The nanobody in this study covered a largely helical surface of a group-specific protein from Bacillales. The patch was rich in aspartate and glutamate, with basic side chains and a few nonpolar ones among them.

Target sequence: MIPANIKVQIDEKALKQYIHEQLEQQIQHECLLVDVIKLAILLSMSQRFIEEEFLQDPRVRQFEVRKNKKRWYWYKETTEVIKQIIEDEWNK

Starting nanobody: QVQLQESGGGLVQAGGSLRLSCAASGTIVSDNSMGWYRQAPGKQREWVAGISRRGTLFYADFVKGRFTISRDNAKNTVFLQMNSLKPEDTAVYYCNRLITSPKYRDAPWGKGTQVTVSS

Co-folded model of the target and the binder:
């Protein structure tokens, strides 16, 4: 039996961490696939820039899914491999 | 002119191994990201493996650890070690500069080397 007058103290740090974790889970769930527009937003880059730098690269292109004239990318695999390309090629 | 000569293909039983070689002229393999592609009859050419200018190795997911790309800069040559071969690996194999950007689509192709894996 739970008393009706339980005062809940909120640990601000724990709440912030919990909210962050829920947002991360929702983003992962909603972004199983991403299109070119969403991917550009996630990378803070223009669509033209990601087309020239990443989307033709076979490391990325292997995760491309096409339906009719629209292109989609598996979110987790694509973002991981883009990070690897940047780490290998951009910090020099 | 860039020329690419693939060799090392042949007939092998499933589970066997082959080592492919790609001798290049008119380009320096260490100055480019290089890769292997394959084309089975009636299918589009598909990427298999790559090696970056810096020597980082990367593979298509279907490779699943069975193939290893390497290069010998002194011989201007790229290699593909293929182990645990399956009938599905039957194709003509090509090497080339990786098409990492639209501006690299015009690279010439060699004749390729036939790999045939019997069950």
């Amino acid at each position: 039996m739970i008393p009706a007058n339980i005062k809940v103290q909120i640990d601000e740090k724990a709440l912030k961490q919990y909210i962050h974790e829920q947002l991360e889970q929702q983003i992962q769930h909603e972004c199983l696939l991403v299109d070119v527009i969403k991917l550009a937003i996630l990378l803070s880059m223009s669509q033209r820039f990601i087309e020239e730098e990443f989307l033709q690269d076979p490391r990325v292109r292997q995760f491309e899914v096409r339906k009719n004239k629209k292109r989609w990318y598996w979110y987790k695999e694509t973002t991981e491999v883009i990070k690897q390309i940047i780490e290998d090629e951009w910090n020099k | 002119q860039v020329q690419l000569q693939e060799s090392g293909g042949g007939l092998v039983q499933a589970g066997g191994s082959l080592r492919l070689s790609c001798a290049a002229s008119g380009t320096i393999v260490s100055d480019n990201s290089m890769g292997w592609y394959r084309q089975a009859p009636g299918k589009q050419r598909e990427w298999v493996a790559g090696i970056s200018r810096r020597g980082t190795l990367f593979y298509a997911d279907f490779v699943k650890g069975r193939f290893t790309i390497s290069r010998d800069n002194a011989k201007n040559t790229v290699f593909l070690q293929m182990n645990s071969l399956k009938p599905e690996d039957t194709a003509v194999y090509y090497c080339n500069r990786l098409i990492t950007s639209p501006k690299y689509r015009d690279a010439p192709w060699g004749k390729g080397t036939q790999v045939t894996v019997s069950s």

All structures and binding outcomes here were predicted from models of the interface, and none was measured. Residues are numbered sequentially along each chain, not by an antibody scheme.

At the outset, the binder's framework residue Trp47 lay against target Pro58 and Arg59, CDR2 reached target Asp88, and CDR3 met target Glu52, Gln56 and Asp57. Each step made replacements in the working design, the best so far, and was compared with it.

## Step 1: p.Ser101Gly

Binder Ser101, in CDR3, formed a hydrogen bond with target Glu52. With glycine there, the nanobody was predicted to bind worse, and the replacement was dropped. No reliable pose emerged. Losing the hydroxyl may have removed a tether that this arrangement of the loop needed.

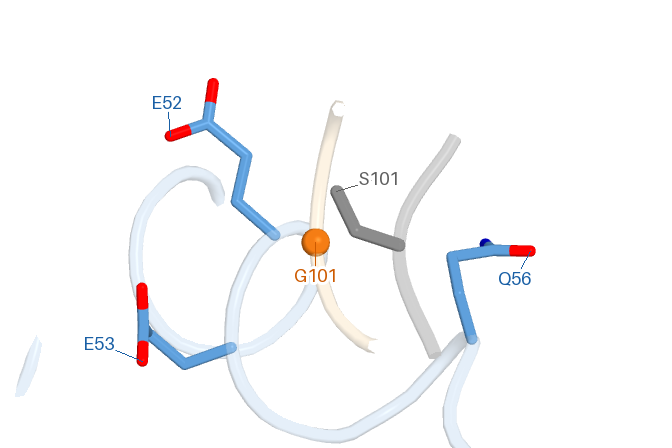
The p.Ser101Gly replacement near target Glu52, Glu53 and Gln56, with the old side chain gray, the new one orange and target residues blue. Only one of the repeated predictions is pictured each time, with dashes for its possible hydrogen bonds; the discussion ignores those that don't recur across predictions.

## Step 2: p.Thr56Ser and p.Leu98Asn

Binder Thr56, in CDR2, hydrogen-bonded to target Asp88 and rested against it, while Leu98, in CDR3, only grazed target Pro58. The pair was expected to reduce affinity sharply and was discarded. The model could not place the variant with confidence. Serine keeps threonine's hydroxyl but lacks its methyl group, so packing may have suffered, although the asparagine could equally have been responsible.

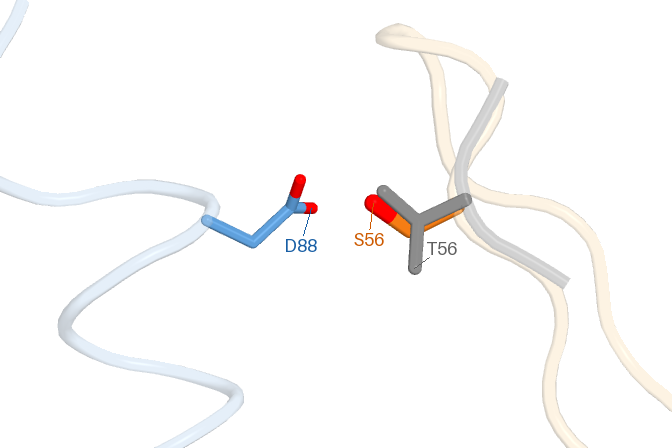
The p.Thr56Ser replacement beside target Asp88, overlaid on the earlier design's pose.

## Step 3: p.Phe58Trp

The ring of binder Phe58, in CDR2, lay against target Arg59. The tryptophan variant was expected to be a weaker binder, so phenylalanine stayed. The larger ring kept the Arg59 contact and also reached target Val81 and Gln84. Touching more of the target thus brought no predicted benefit, and the contacts did not explain the loss.

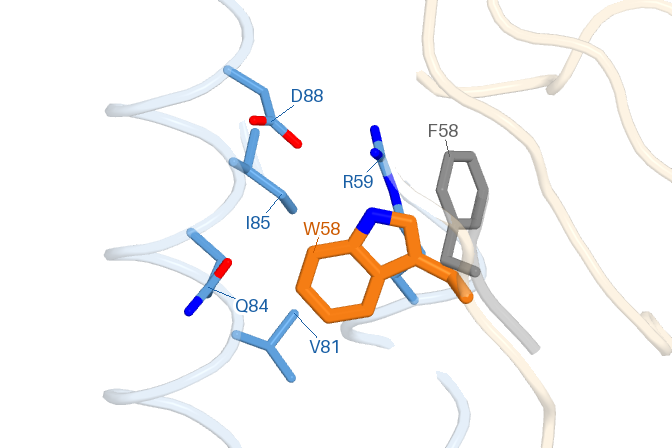
The p.Phe58Trp replacement among target Arg59, Val81, Gln84, Ile85 and Asp88.

## Step 4: p.Arg54Asn and p.Leu98Asn

Binder Arg54, in CDR2, hydrogen-bonded to the backbone of target Asp88 and leaned on Asp88 and Lys92, close to the lysine's like charge. Leu98 brushed target Pro58. Predicted binding was far worse, and neither replacement was kept. The variant had no dependable pose. Any relief of charge repulsion was apparently outweighed, but the two asparagines could not be judged separately.

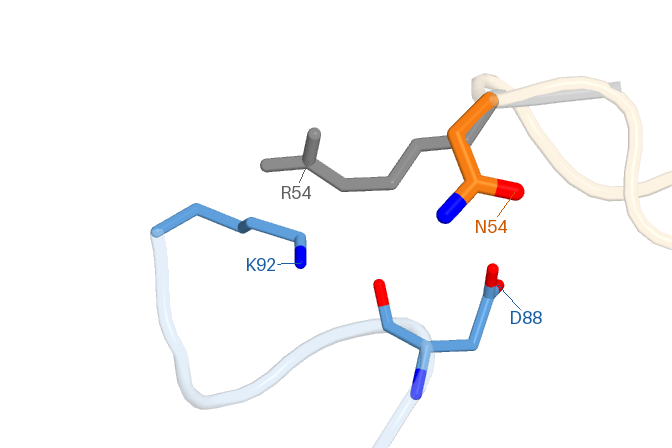
The p.Arg54Asn replacement near target Asp88 and Lys92, superimposed on the earlier design's pose.

## Step 5: p.Arg54Pro and p.Tyr59Phe

Binder Arg54 lay against target Asp88 and Lys92, and Tyr59, also in CDR2, made glancing contact with target Gln62. Together the replacements were expected to leave affinity about the same, and the working design stood. Phe59 remained peripheral, and Pro54 only skimmed Asp88. Proline restricts the backbone, so it may have offset the lost contacts by steadying the loop.

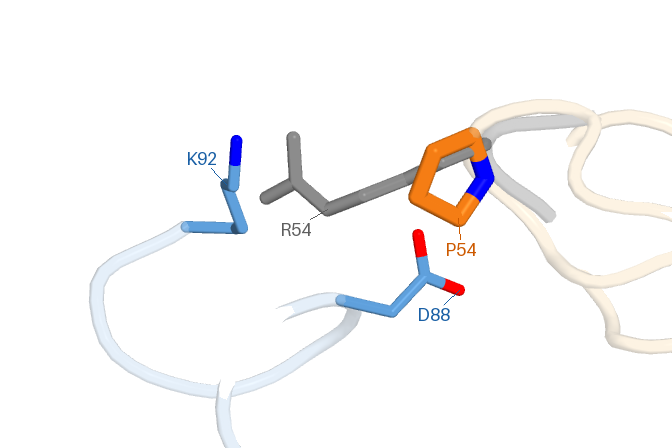
The p.Arg54Pro replacement beside target Asp88 and Lys92.

## Step 6: p.Thr100Gly

Binder Thr100, in CDR3, sat against target Asp57. The glycine variant was expected to be a much weaker binder and was set aside. Its position on the target was uncertain. Glycine removes the side chain and frees the backbone, and either effect could have loosened the loop's hold near Asp57.

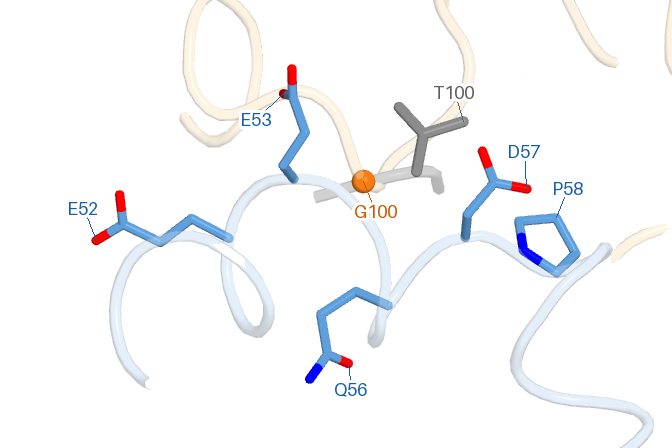
The p.Thr100Gly replacement near target Glu52, Glu53, Gln56, Asp57 and Pro58.

## Step 7: p.Phe58His

This replacement put a smaller, more polar ring in place of binder Phe58, which rested on target Arg59. It was expected to reduce affinity and was not retained.

His58 still met Arg59 and added a hydrogen bond to target Gln84. Binder Trp47, Ser52 and Leu98 gained packing, but Arg54 lost its bond to the target Asp88 backbone and its contact with Lys92, and binder Asp61 lost its backbone bond to target Gln62. Taken with step 3, this suggested that phenylalanine's size and nonpolar character suited the site.

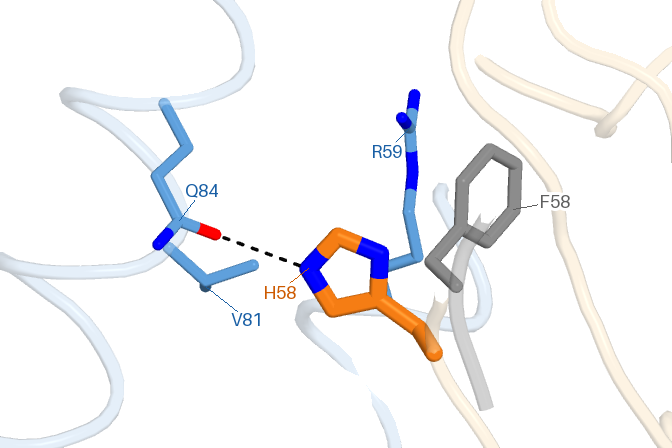
The p.Phe58His replacement among target Arg59, Val81 and Gln84.

## Step 8: p.Thr56Arg

Binder Thr56 supplied both a hydrogen bond and close packing to target Asp88. With arginine, the nanobody was predicted to bind far worse, so threonine remained. No convincing complex was obtained. Arginine complements aspartate in charge, but its long side chain probably could not fit where a compact hydroxyl-bearing one had.

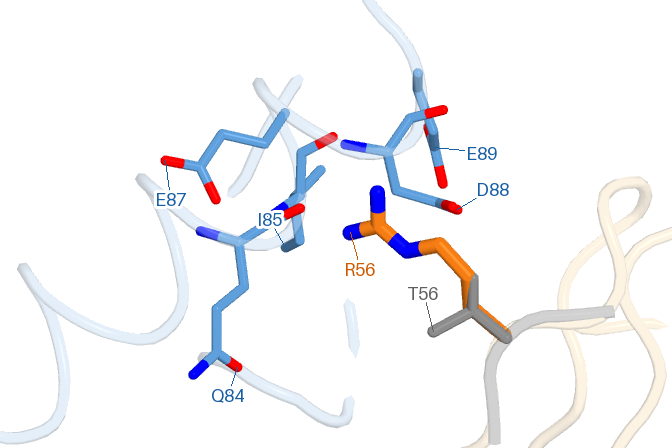
The p.Thr56Arg replacement near target Gln84, Asp88 and Glu89, overlaid on the earlier design's pose.

## Step 9: p.Arg54Leu

Here binder Arg54, which touched target Asp88 and Lys92, was replaced alone. Leucine was expected to reduce affinity greatly and was rejected. The pose was again unresolved. A branched hydrocarbon may suit this charged edge poorly, offering neither arginine's hydrogen bonding nor proline's backbone restraint.

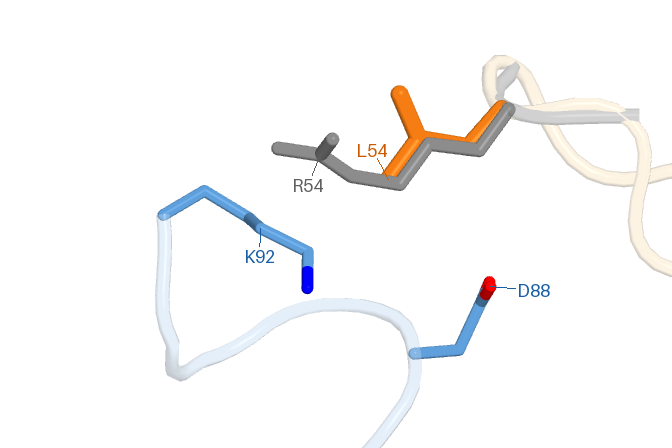
The p.Arg54Leu replacement beside target Asp88 and Lys92, superimposed on the earlier design's pose.

## Step 10: p.Ser52Gly

Binder Ser52, in CDR2, formed a hydrogen bond with target Asp88. The glycine variant was expected to be a stronger binder and became the working design.

Gly52 itself hardly met Asp88, and binder Pro102 lost contact with target Glu52. However, binder Arg53 now bonded through its backbone to Asp88 and also to the backbone of target Glu89, while Ser33 in CDR1 bonded to Glu89. Removing the side chain probably let CDR2 settle more closely around Asp88, trading one hydrogen bond for several.

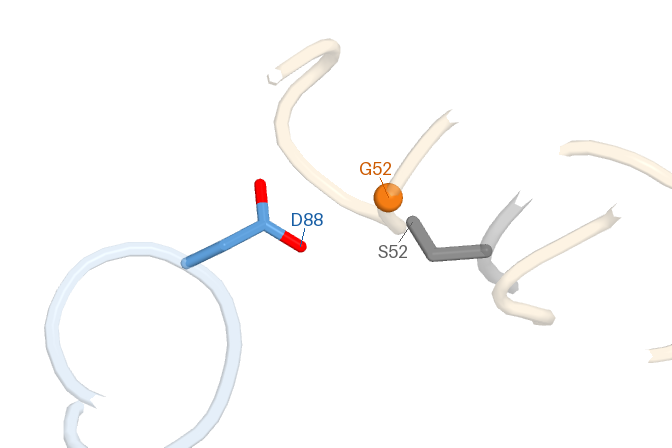
The p.Ser52Gly replacement beside target Asp88.

## Step 11: p.Ser101Gly

In the new working design, binder Ser101 only brushed target Glu52 and Gln56. This time the glycine variant was predicted to bind about as well, and serine was left in place. Gly101 made a backbone-to-backbone hydrogen bond with Glu52, while binder Pro102 lost its packing on Gln56. The contrast with step 1 suggested that the hydroxyl mattered only while it had a bonding partner.

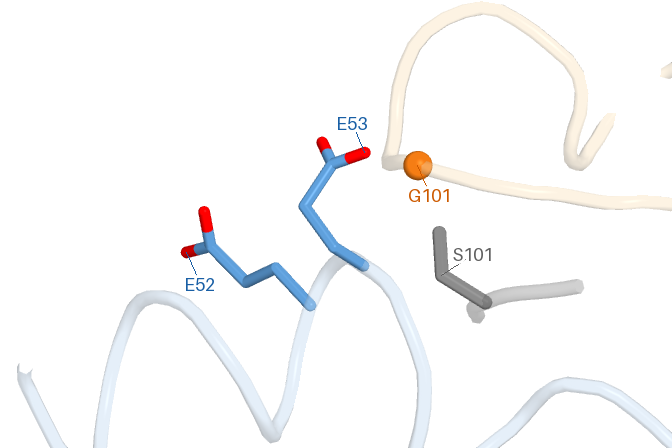
The p.Ser101Gly replacement near target Glu52 and Glu53, with the old binder laid onto the new pose.

## Step 12: p.Thr100Lys and p.Pro102Arg

In CDR3, binder Thr100 rested on target Asp57 and Pro102 on target Gln56. The two replacements were expected to enhance affinity, and both were carried forward.

Lys100 kept the packing on Asp57, added a backbone-to-backbone hydrogen bond with it, and formed a salt bridge with target Glu89, despite the nearby positive charge of target Arg59. Arg102 paired with target Glu51. Long basic side chains plausibly suited these acidic surroundings, though neither was tested alone.

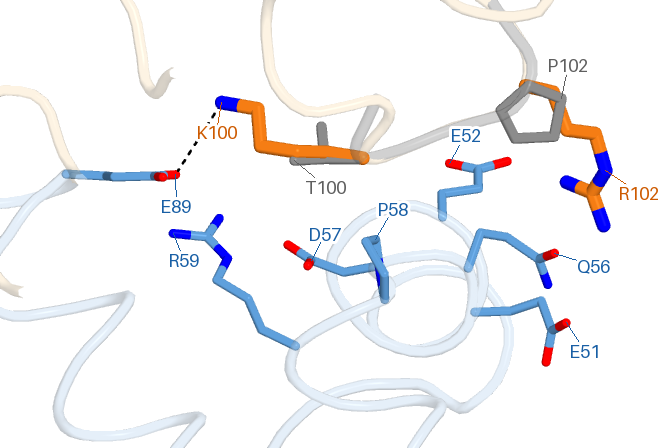
The p.Thr100Lys and p.Pro102Arg replacements near target Glu51, Gln56, Asp57, Arg59 and Glu89.

## Step 13: p.Gly55Glu and p.Leu98Trp

Binder Gly55, in CDR2, bonded through its backbone to target Asp88, and Leu98 now lay against target Arg59. The variant was predicted to bind worse and was abandoned.

Trp98 bonded to target Asp57 and packed against Asp57, Pro58 and Arg59, and binder Lys100 gained a salt bridge to target Glu53. Glu55, however, lost the bond to Asp88 and scarcely touched it. Placing one carboxylate near another may have been costly, but a penalty from the bulky tryptophan could not be excluded.

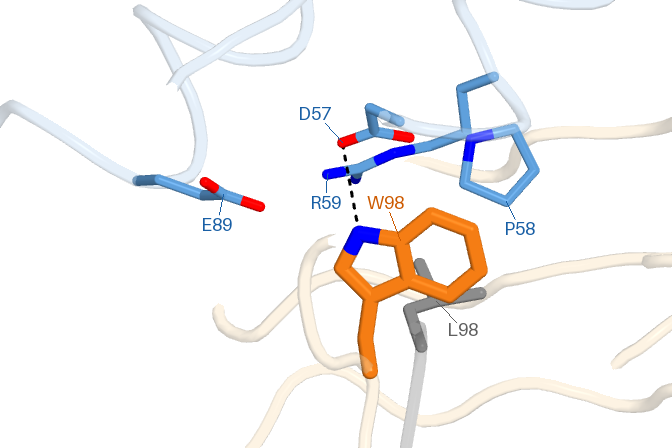
The p.Leu98Trp replacement near target Asp57, Pro58, Arg59 and Glu89.

## Step 14: p.Phe58Ala and p.Leu98Asp

By now binder Phe58 nestled among target Arg59, Val81, Gln84 and Ile85, and Leu98 also touched Arg59. This variant was expected to be a far weaker binder and was not pursued. It yielded no trustworthy pose. Alanine probably left the ring's site unfilled, and Asp98 may have been repelled by target Asp57, but their effects were not separable.

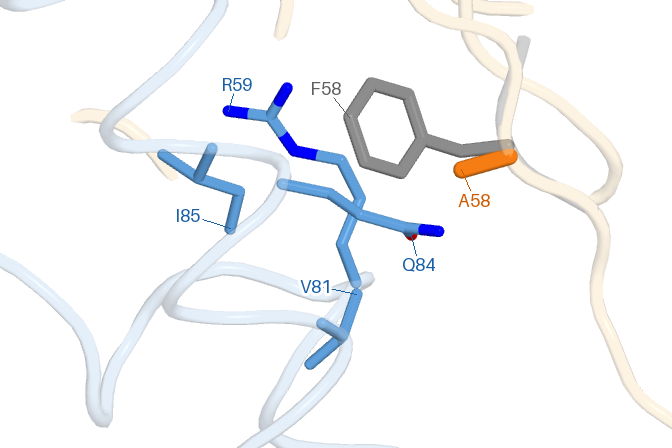
The p.Phe58Ala replacement among target Arg59, Val81, Gln84 and Ile85, overlaid on the earlier design's pose.

## Step 15: p.Leu98Gln and p.Arg105Glu

Binder Leu98 packed against target Arg59, whereas Arg105, also in CDR3, had no lasting contact with the target. The nanobody carrying both replacements was predicted to bind better and became the working design.

Gln98 preserved the Arg59 contact, and Glu105 stayed clear of the target. Binder Lys100 gained a salt bridge with target Glu53, and Arg102 bonded to target Gln56 while approaching the like charge of target Arg61. The benefit may have come indirectly from a repositioned CDR3, and could not be assigned to either replacement.

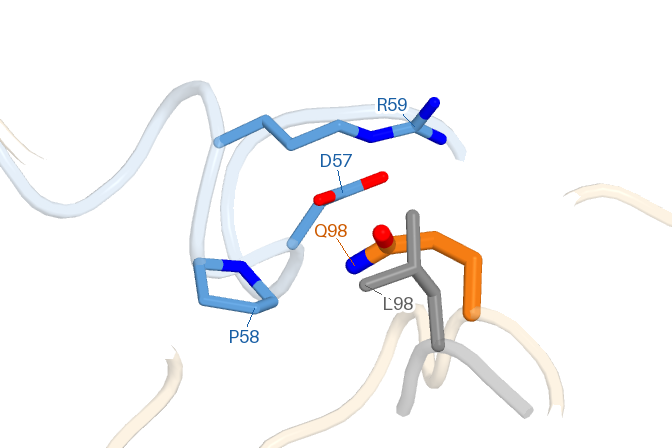
The p.Leu98Gln replacement beside target Asp57, Pro58 and Arg59.

## Step 16: p.Arg54Phe and p.Thr56Asp

Binder Arg54 now packed against and bonded to target Asp88 and Asn91, while Thr56 held Asp88 through both backbone and side chain. The pair was expected to reduce affinity severely and was discarded. No well-defined pose was found. Asp56 would have faced a like charge, and Phe54 recalled the nonpolar leucine of step 9, so either could have disrupted this region.

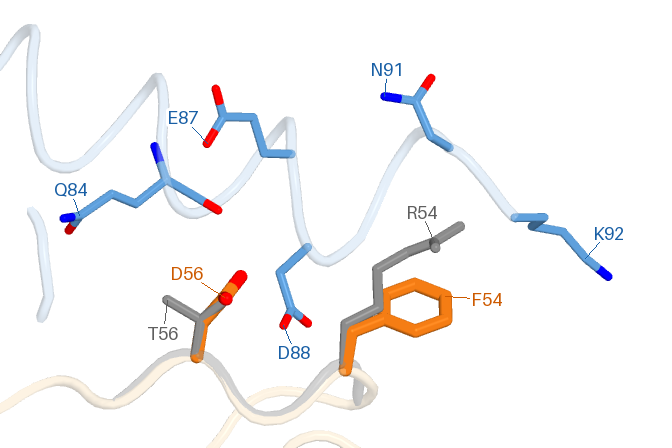
The p.Arg54Phe and p.Thr56Asp replacements near target Gln84, Asp88, Asn91 and Lys92, superimposed on the earlier design's pose.

## Step 17: p.Gly55Ser and p.Tyr59Arg

Binder Gly55 and Tyr59 made backbone hydrogen bonds to target Asp88 and Gln62, respectively. Predicted affinity was essentially unchanged, and the working design was kept. Both bonds gave way to marginal contacts, and binder Arg102 came near the like charge of target Arg71. The contacts did not explain why these losses were tolerated.

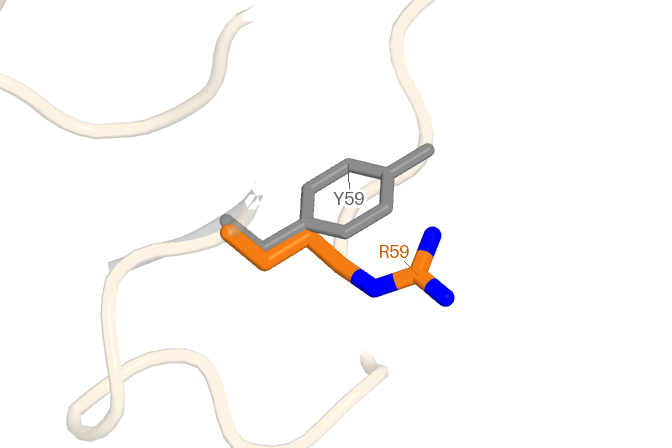
The p.Tyr59Arg replacement, with no target residue close enough to be drawn.

## What the target wants from a binder

The best design overall came from step 15 and carried p.Ser52Gly, p.Leu98Gln, p.Thr100Lys, p.Pro102Arg and p.Arg105Glu. It had a confidently modelled interface and was expected to be a much stronger binder than the starting nanobody.

Final nanobody: QVQLQESGGGLVQAGGSLRLSCAASGTIVSDNSMGWYRQAPGKQREWVAGIGRRGTLFYADFVKGRFTISRDNAKNTVFLQMNSLKPEDTAVYYCNRQIKSRKYEDAPWGKGTQVTVSS

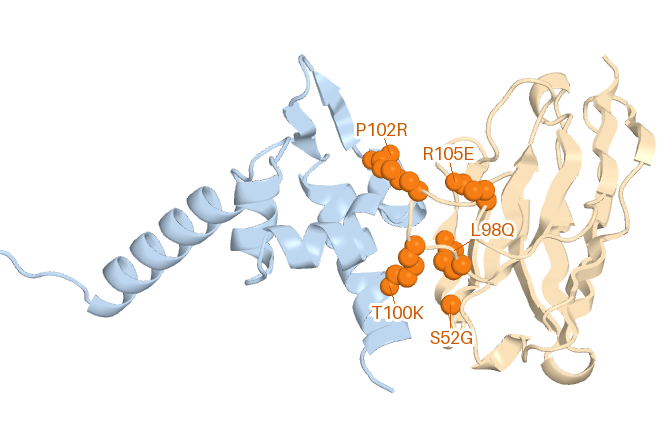
The whole final complex, with the target pale blue, the binder pale orange and side chains that differ from the start as orange spheres.

The predictions favored a close-fitting CDR2 around target Asp88, with the backbone of binder residues 53 to 56 supplying hydrogen bonds and Ser33 engaging neighboring target Glu89. That arrangement was best served by glycine at binder position 52 and compact threonine at 56. Arginine suited position 54, although proline was tolerated alongside p.Tyr59Phe.

At the center, the models preferred phenylalanine at binder position 58, against target Arg59, Val81, Gln84 and Ile85, with Trp47 covering Pro58 and Arg59. In CDR3 they favored long basic residues introduced as a pair: Lys100 finally bridged target Glu53 and Glu89, and Arg102 paired with target Glu64. Gln98 and Glu105 were likewise favored only as a tested pair.

The predictions argued against leucine at binder position 54, arginine at 56, tryptophan or histidine at 58, and glycine at 100. Acidic residues at 55, 56 or 98 also appeared only in variants expected to bind worse, though always with a second replacement. Extra contacts at one position did not ensure better predicted binding when the rest of the interface also had to fit.